Mutating an antibody Fv against a DUF4325 domain-containing protein

The target is a DUF4325 domain-containing protein from Fusobacteriaceae, with this sequence: MTIKIINFIEHGPEVLFNKISENLKKKKNIILDFHSLESLNYGFLEESIGKLLDSYTFEALQFKITFKNVDVGIKEMLAKIIKEKSL

The starting design, its heavy chain (HC) and light chain (LC) each numbered sequentially, is: VH: QVQLVQSGAEVKKPGASVKVSCKASGYPANKQFIHWVRQAPGQGLEWVGWIIINTGLIFYAQKFRGRVTMTRDTSISTAYMELSRLRSDDTAVYYCARVVPVSDGVLKMYWGRGTLVTVSS VL: QAVLTQPPSVSGAPGQRVTISCTGSSSNIGGGYRVHWYQQLPGTAPKLLIYGDNKRASGVPDRFSGSKSGTSASLAITGLQAEDEADYYCQSFDRSRDGNVFGGGTQLTVL

This is the structural model for those sequences.
Amino acid sequence: MTIKIINFIEHGPEVLFNKISENLKKKKNIILDFHSLESLNYGFLEESIGKLLDSYTFEALQFKITFKNVDVGIKEMLAKIIKEKSL
Amino acid sequence: QVQLVQSGAEVKKPGASVKVSCKASGYPANKQFIHWVRQAPGQGLEWVGWIIINTGLIFYAQKFRGRVTMTRDTSISTAYMELSRLRSDDTAVYYCARVVPVSDGVLKMYWGRGTLVTVSS
Amino acid sequence: QAVLTQPPSVSGAPGQRVTISCTGSSSNIGGGYRVHWYQQLPGTAPKLLIYGDNKRASGVPDRFSGSKSGTSASLAITGLQAEDEADYYCQSFDRSRDGNVFGGGTQLTVL
């Protein structure tokens, strides 16, 4: 299942969170595709992908989710979220 | 089955560097989140940092920033921890560890057997 | 010393219940960060017992349980057995140190 992050920017982080959560409950492997995004609001990531880590450790989540086409600045934001929600 | 095989014990002089390896086998090489933890003789556990092998994302404990470098070689499923400018209080067993979900998403943590690094003059 | 405070030692007789406390602050446990527990048998690497405050790792018997309240966490061991004699460590993330921190460890003796 490929989810293009750019298609969710105008719909908000909760819509993205719900879309990812639905597919995780179906035990689907998910690709989060950041193509065409050079920057992204930190709060958007925190309230979507970060919120998933309320229910999952990142170590477990990484086996179900693959990040693709992630710009360096967005990678840095993901690392900030991950460090607080890993073992 | 998942297994972490660490490099052998090292004896170093103060001021030298040491590079410890941790080869992960058994599953899946590109999805490895490796923690490094050390334990000085008779002491408690101390977190050194982590590396996510497939992305190269790295995070070091503040105490080791400037002296520790974590690298990886994805082709052989191996993570490395290098500690420079060694002092006698860096004498410790250095562990690598990896967490995986097993049946029904329950977590299991795999540890290497540890690498003793002794720093003495 | 250790950011998370644990009693240096606890003891109990076979069959009894013991608890091991882990006291933190608002920068770690009290900030909502998860608590994990490790067992270390003599001469061996640590083993994950409890993660995410109260979830048992694979292969850990249900006589081990974890809880968290306020700035503190607790590991409970019921039906104490001789093989439970080990060192136990708690761990959390600490915002002020920007990283993972361990408790100082608790030596459990089974009498």

All structures and outcomes described here are computed predictions, and none comes from an experiment.

The first variant changes H to V at position 35 of the HC, where the histidine hydrogen-bonds to target E59 and rests against L87. Scored against the target, it shows essentially no change in predicted affinity, so the starting design stays. The valine only grazes L87 and cannot bond to E59, but HC W50 gains a hydrogen bond to target S86, which may compensate.

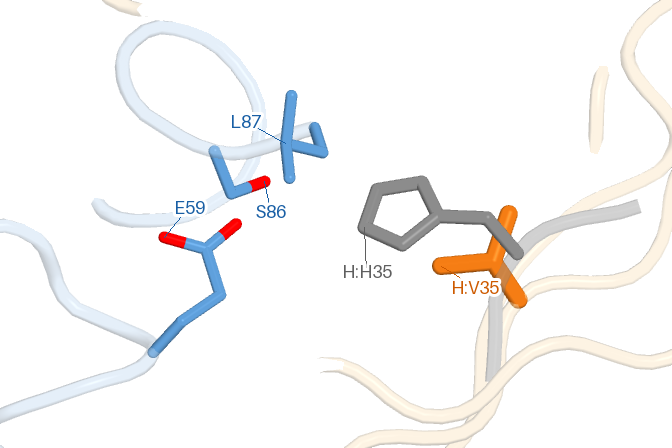
H to V at HC position 35, with the old side chain in gray, the new one in orange, and target E59, S86 and L87 in blue. Only one of the repeated predictions is pictured each time, with dashes for its possible hydrogen bonds; some don't hold up in repeat predictions, and the text doesn't count them.

Next comes L to I at position 57 of the HC, in CDR-H2, where the leucine touches target K75. The result is predicted to bind more tightly than the starting design and becomes the best design so far. The isoleucine reaches target L78 and A79 as well as K75, and the backbone of HC T55 gains a hydrogen bond to K75. Branching closer to the backbone seems to fit this face of the target helix better.

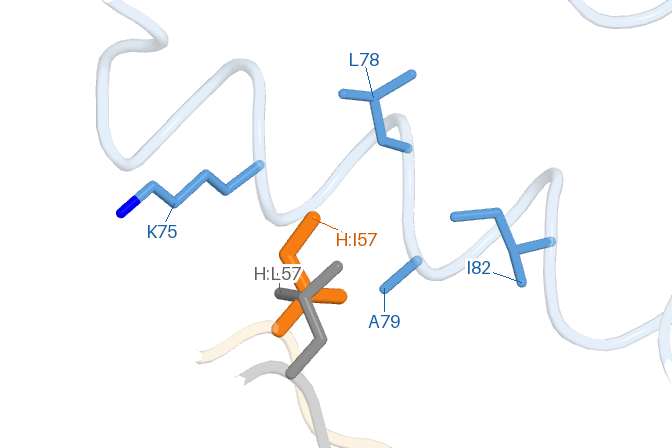
L to I at HC position 57, with target K75, L78, A79 and I82.

One variant pairs Y to F at position 27 of the HC with N to F at position 100 of the LC. The tyrosine lies against target F63, and the asparagine hydrogen-bonds to the backbone of target L87. In silico, affinity declines sharply relative to the best design so far, and both mutations are dropped. The complex cannot be modeled reliably, so there are no contacts to explain the loss or assign it to either mutation.

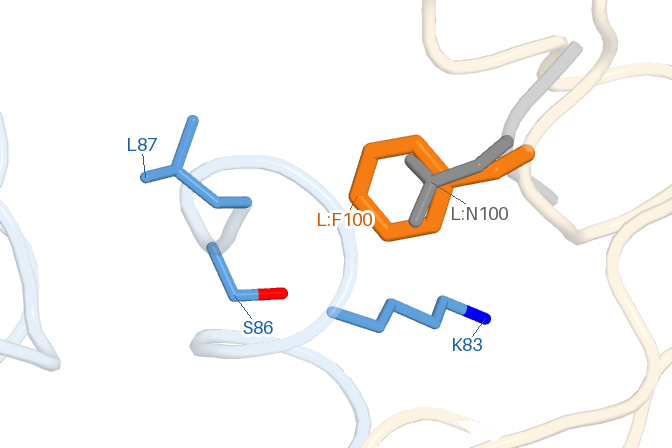
N to F at LC position 100, with target K83, S86 and L87.

At the base of CDR-H3, R to A at position 98 of the HC replaces an arginine that only brushes target F63. The modeled complex suggests much tighter binding, and the mutation is carried forward. The alanine makes no lasting contact itself, but HC K31 gains hydrogen bonds with target Q62 and the F63 backbone, and HC I52 settles against target I82. The benefit is probably indirect: removing a long, charged side chain may let neighboring loops seat better.

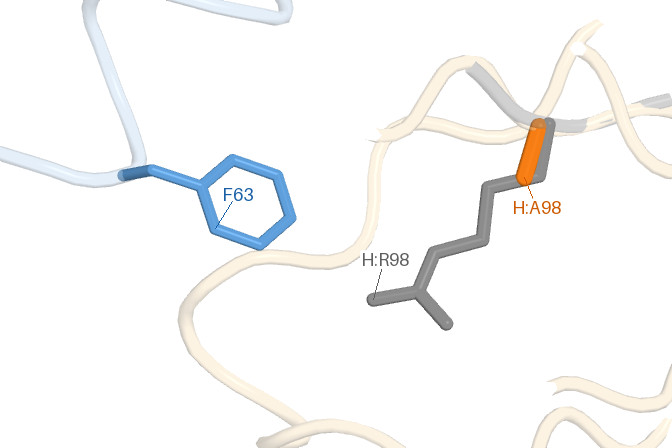
R to A at HC position 98, with target F63.

In CDR-H1, F to M at position 33 of the HC alters a residue that touches target F58, E59, Q62, I82 and S86. Predicted affinity is about unchanged, and the variant is set aside. The methionine keeps F58 and S86 and bonds to Q62 through its backbone, while HC K31 loses its hydrogen bonds to Q62 and F63. A flexible hydrophobic chain appears able to stand in for the ring.

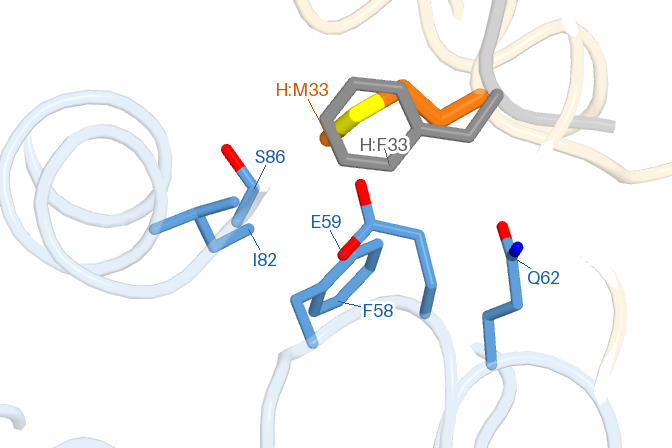
F to M at HC position 33, with target F58, E59, Q62, I82 and S86.

In the same loop, P to N at position 28 of the HC replaces a proline with no persistent target contact. This variant is predicted to bind about as tightly as the best design so far, which stays in place. The asparagine meets target F63 and the HC V99 backbone bonds to target Q62, but HC K31 again gives up its bonds to those residues. Gains and losses plausibly cancel.

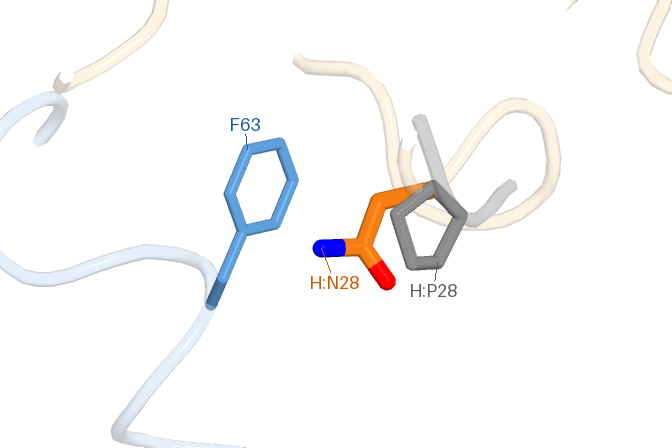
P to N at HC position 28, with target F63.

In CDR-L3, D to I at position 98 of the LC replaces an aspartate that forms a salt bridge with target K83. Computed affinity declines, so the aspartate stays. The isoleucine still lies against K83, which suggests that nonpolar contact with this lysine is a poor substitute for pairing with its charge.

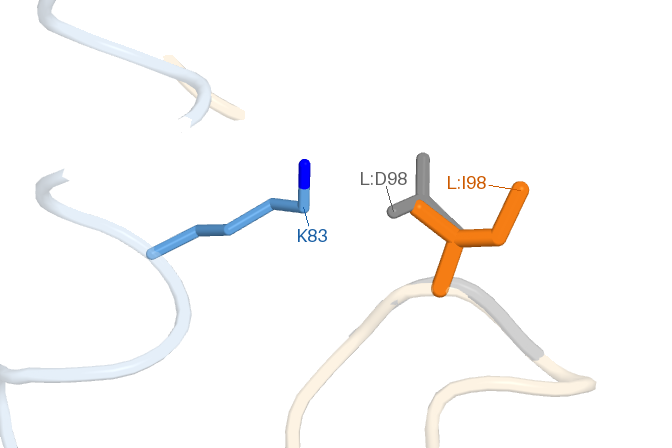
D to I at LC position 98, with target K83.

Two HC neighbors now change together, Q to P at position 32 and F to G at position 33. The glutamine grazes target Q62, while the phenylalanine spans target F58, E59, Q62, I82 and S86. The modeled complex suggests much looser binding, and neither mutation is kept. The proline only skims Q62 and F63, and the glycine only Q62, while HC W50 trades target K83 for F58, E59 and S86. Lost hydrophobic bulk is a likely cause, though proline and glycine could also reshape the loop.

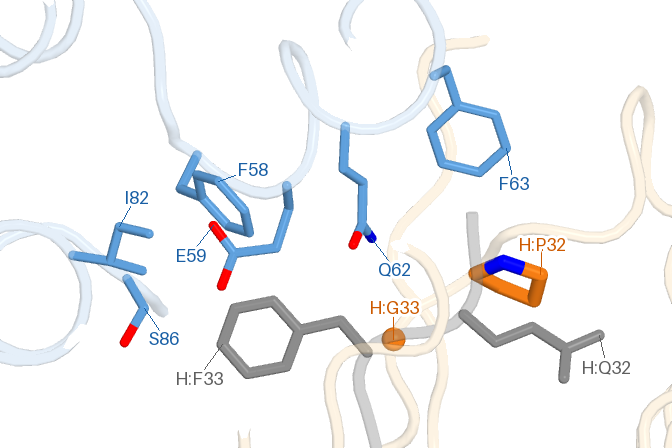
Q to P at HC position 32 and F to G at HC position 33, with target F58, E59, Q62, F63, I82 and S86.

In CDR-H2, T to V at position 55 of the HC changes a residue whose backbone bonds to target K75. Scored against the target, the variant shows no clear change in predicted affinity and is not adopted. The valine loses that bond and nestles against target F58 and F67, apparently an even exchange of polar for hydrophobic contact.

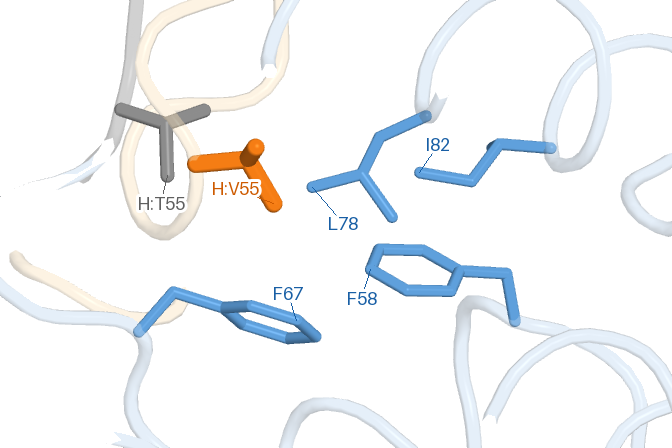
T to V at HC position 55, with target F58, F67, L78 and I82.

On the LC, Y to R at position 33 is combined with N to F at position 100. The tyrosine rests on target E84, and the asparagine bonds to the backbone of target L87. The result is a looser predicted binder than the best design so far and is discarded. The arginine forms a salt bridge with E84 but sits near the positive charge of target K85. The phenylalanine touches target S86 and L87 without the hydrogen bond. Repulsion or the lost bond could be responsible; both variants with this phenylalanine fare poorly, but neither isolates it.

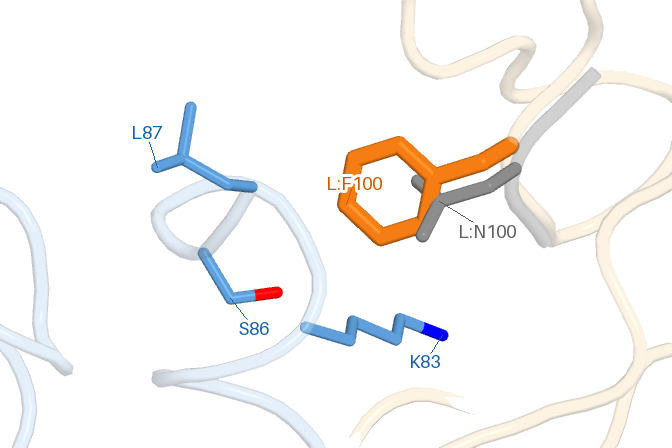
N to F at LC position 100, with target K83, S86 and L87.

In CDR-L1, H to F at position 36 of the LC swaps a ring that lies against target L87. In silico, affinity falls steeply, and the histidine is retained. The phenylalanine still touches L87, and although HC I52 loses target I82, the contacts do not explain so large a drop. The smaller size or polar nitrogens of histidine may matter here.

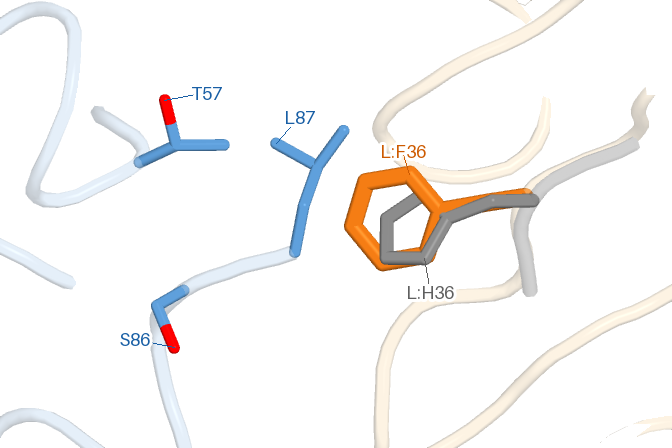
H to F at LC position 36, with target T57, S86 and L87.

The mutation I to M at position 58 of the HC involves a CDR-H2 residue in only faint contact with target A79. The model suggests that binding hardly changes, and the isoleucine stays. The methionine is just as marginal to A79, so this side chain probably contributes little to the interface.

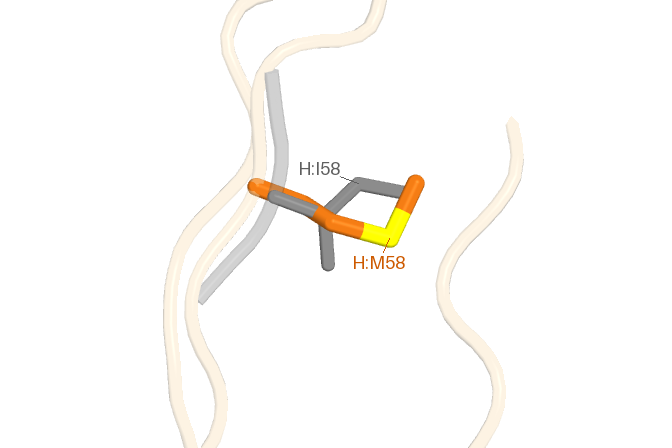
I to M at HC position 58, with no target residue near enough to be drawn.

Nearby, N to M at position 54 of the HC replaces an asparagine that skims target T66 and F67. Predicted affinity shows no real change, and the mutation is left out. The methionine finds no stable partner on the target, consistent with a tolerant position at the rim.

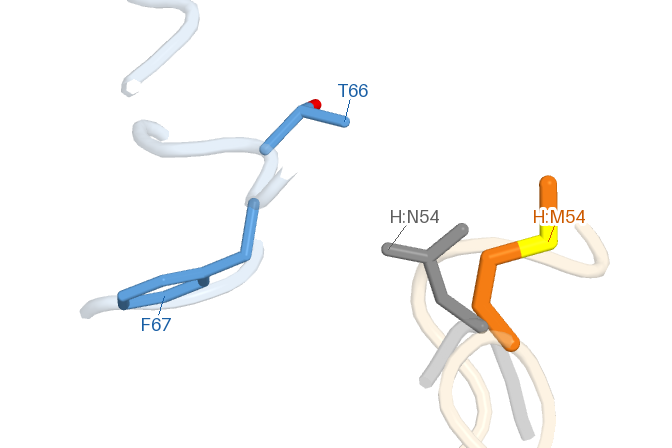
N to M at HC position 54, with target T66 and F67.

Two earlier HC mutations are now combined, P to N at position 28 and F to M at position 33. The proline has no lasting target contact, and the phenylalanine touches target F58, E59, Q62, I82 and S86. The pair gives a tighter predicted binder, which becomes the best design so far. HC N28 and Q32 both meet target F63, the methionine lies against F58 and S86, and the backbones of HC M33 and V99 bond to Q62.

Each mutation alone is neutral on the same background, and each costs HC K31 its hydrogen bonds to target Q62 and F63. One reading is that the pair pays this cost once while collecting gains from both.

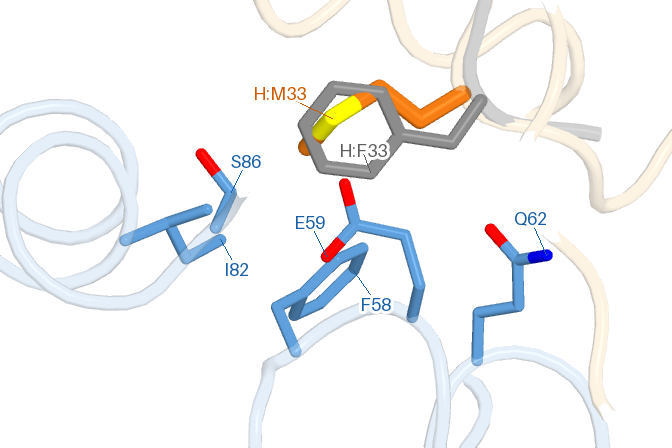
F to M at HC position 33 in the paired variant, with target F58, E59, Q62, I82 and S86.

In CDR-L1, Y to D at position 33 of the LC replaces the tyrosine resting on target E84. Computed affinity is on par with the best design so far, so the tyrosine remains. The aspartate scarcely reaches E84, as might be expected of two acids, but LC R95 gains a salt bridge to that glutamate and may make up the difference.

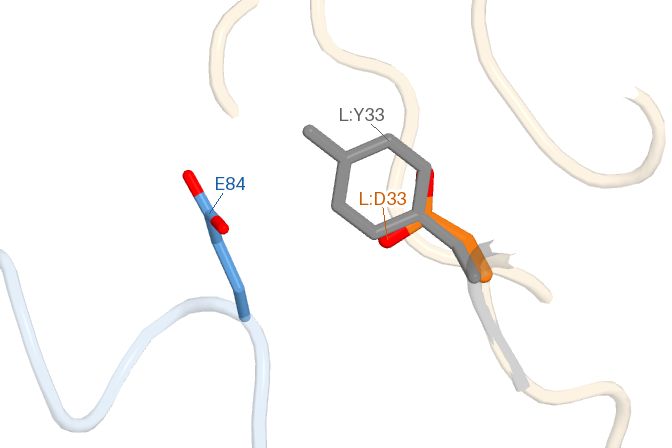
Y to D at LC position 33, with target E84.

Another HC variant joins Y to F at position 27 with P to A at position 101, in CDR-H3. Both original residues press against target F63. The modeled complex suggests looser binding, and the pair is dropped. The phenylalanine keeps F63, but the alanine leaves it and only grazes target E59. The hydrogen bonds from HC M33 to target Q62 and HC H35 to E59 also disappear. The rigid proline may help hold its loop in place, although a role for the tyrosine hydroxyl cannot be excluded.

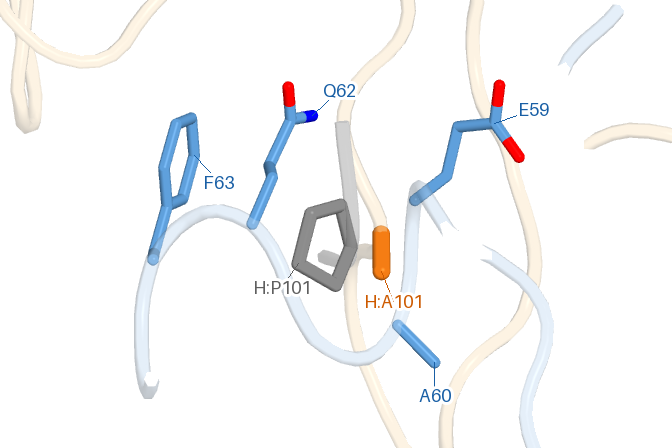
P to A at HC position 101, with target E59, A60, Q62 and F63.

The next variant combines I to M at position 57 of the HC with D to G at position 98 of the LC. The isoleucine covers target K75, L78 and A79, and the aspartate pairs with target K83. Scored against the target, it shows a predicted loss in affinity and is not kept. The methionine holds K75 and L78 and exchanges A79 for target F67, while the glycine makes no sustained contact. Losing the salt bridge would fit the earlier result at LC position 98, but the methionine may share the blame.

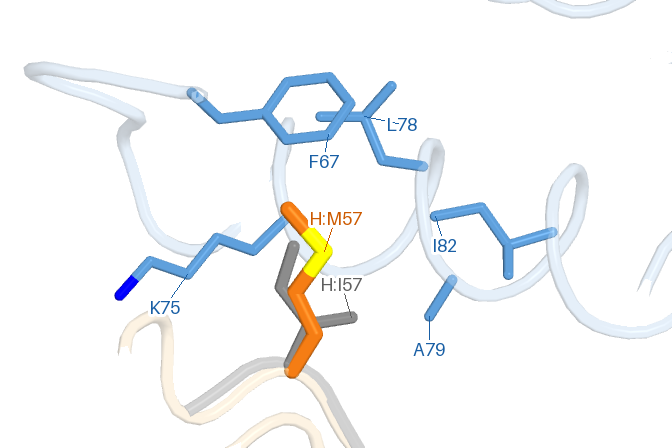
I to M at HC position 57, with target F67, K75, L78, A79 and I82.

In CDR-L3, Q to W at position 91 of the LC replaces a glutamine that just reaches target L87. This variant is predicted to bind far more loosely than the best design so far, and the glutamine stays. The tryptophan makes fuller contact with L87, but LC N100 and LC R34 lose their hydrogen bonds to the backbones of target L87 and K85, respectively. The bulky ring probably nudges the end of the target chain away from its polar partners.

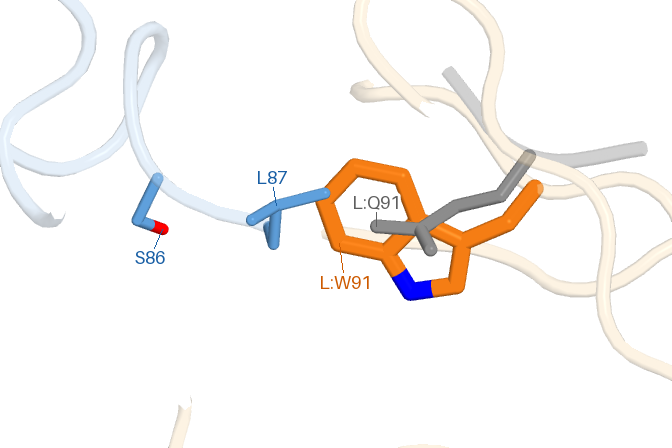
Q to W at LC position 91, with target S86 and L87.

The best design overall carries four HC mutations: P to N at position 28, F to M at position 33, L to I at position 57 and R to A at position 98. It is predicted to bind far more tightly than the starting design, and its interface is modeled with confidence.

Its sequence is: VH: QVQLVQSGAEVKKPGASVKVSCKASGYNANKQMIHWVRQAPGQGLEWVGWIIINTGIIFYAQKFRGRVTMTRDTSISTAYMELSRLRSDDTAVYYCAAVVPVSDGVLKMYWGRGTLVTVSS VL: QAVLTQPPSVSGAPGQRVTISCTGSSSNIGGGYRVHWYQQLPGTAPKLLIYGDNKRASGVPDRFSGSKSGTSASLAITGLQAEDEADYYCQSFDRSRDGNVFGGGTQLTVL

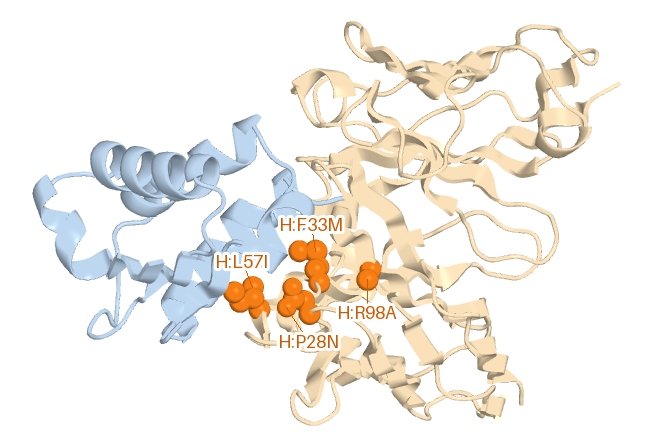
The whole final complex, with the target in pale blue, the binder in pale orange, and the side chains that differ from the start as orange spheres.

The predictions favor an HC that covers the target's exposed hydrophobic residues. Target F63 is surrounded by HC Y27, N28, K31, Q32, V100 and P101, while binder backbone groups bond to neighboring target Q62. HC position 33 suits a sizable hydrophobic side chain against target F58 and S86, with methionine preferred when asparagine occupies HC position 28. Along target K75 to K83, isoleucine is favored at HC position 57, alongside the aromatic HC W50 and F59. Alanine does much better than arginine at HC position 98, whereas HC positions 35, 54, 55 and 58 tolerate the substitutions tried.

On the LC, the predictions favor keeping polar partners: an aspartate at position 98 for target K83, and H36, Q91 and N100 around target L87. The changes to avoid are those that remove that salt bridge or put larger aromatic residues around L87. Judging from paired mutations only, it is also best not to strip side chain bulk from HC positions 33 and 101.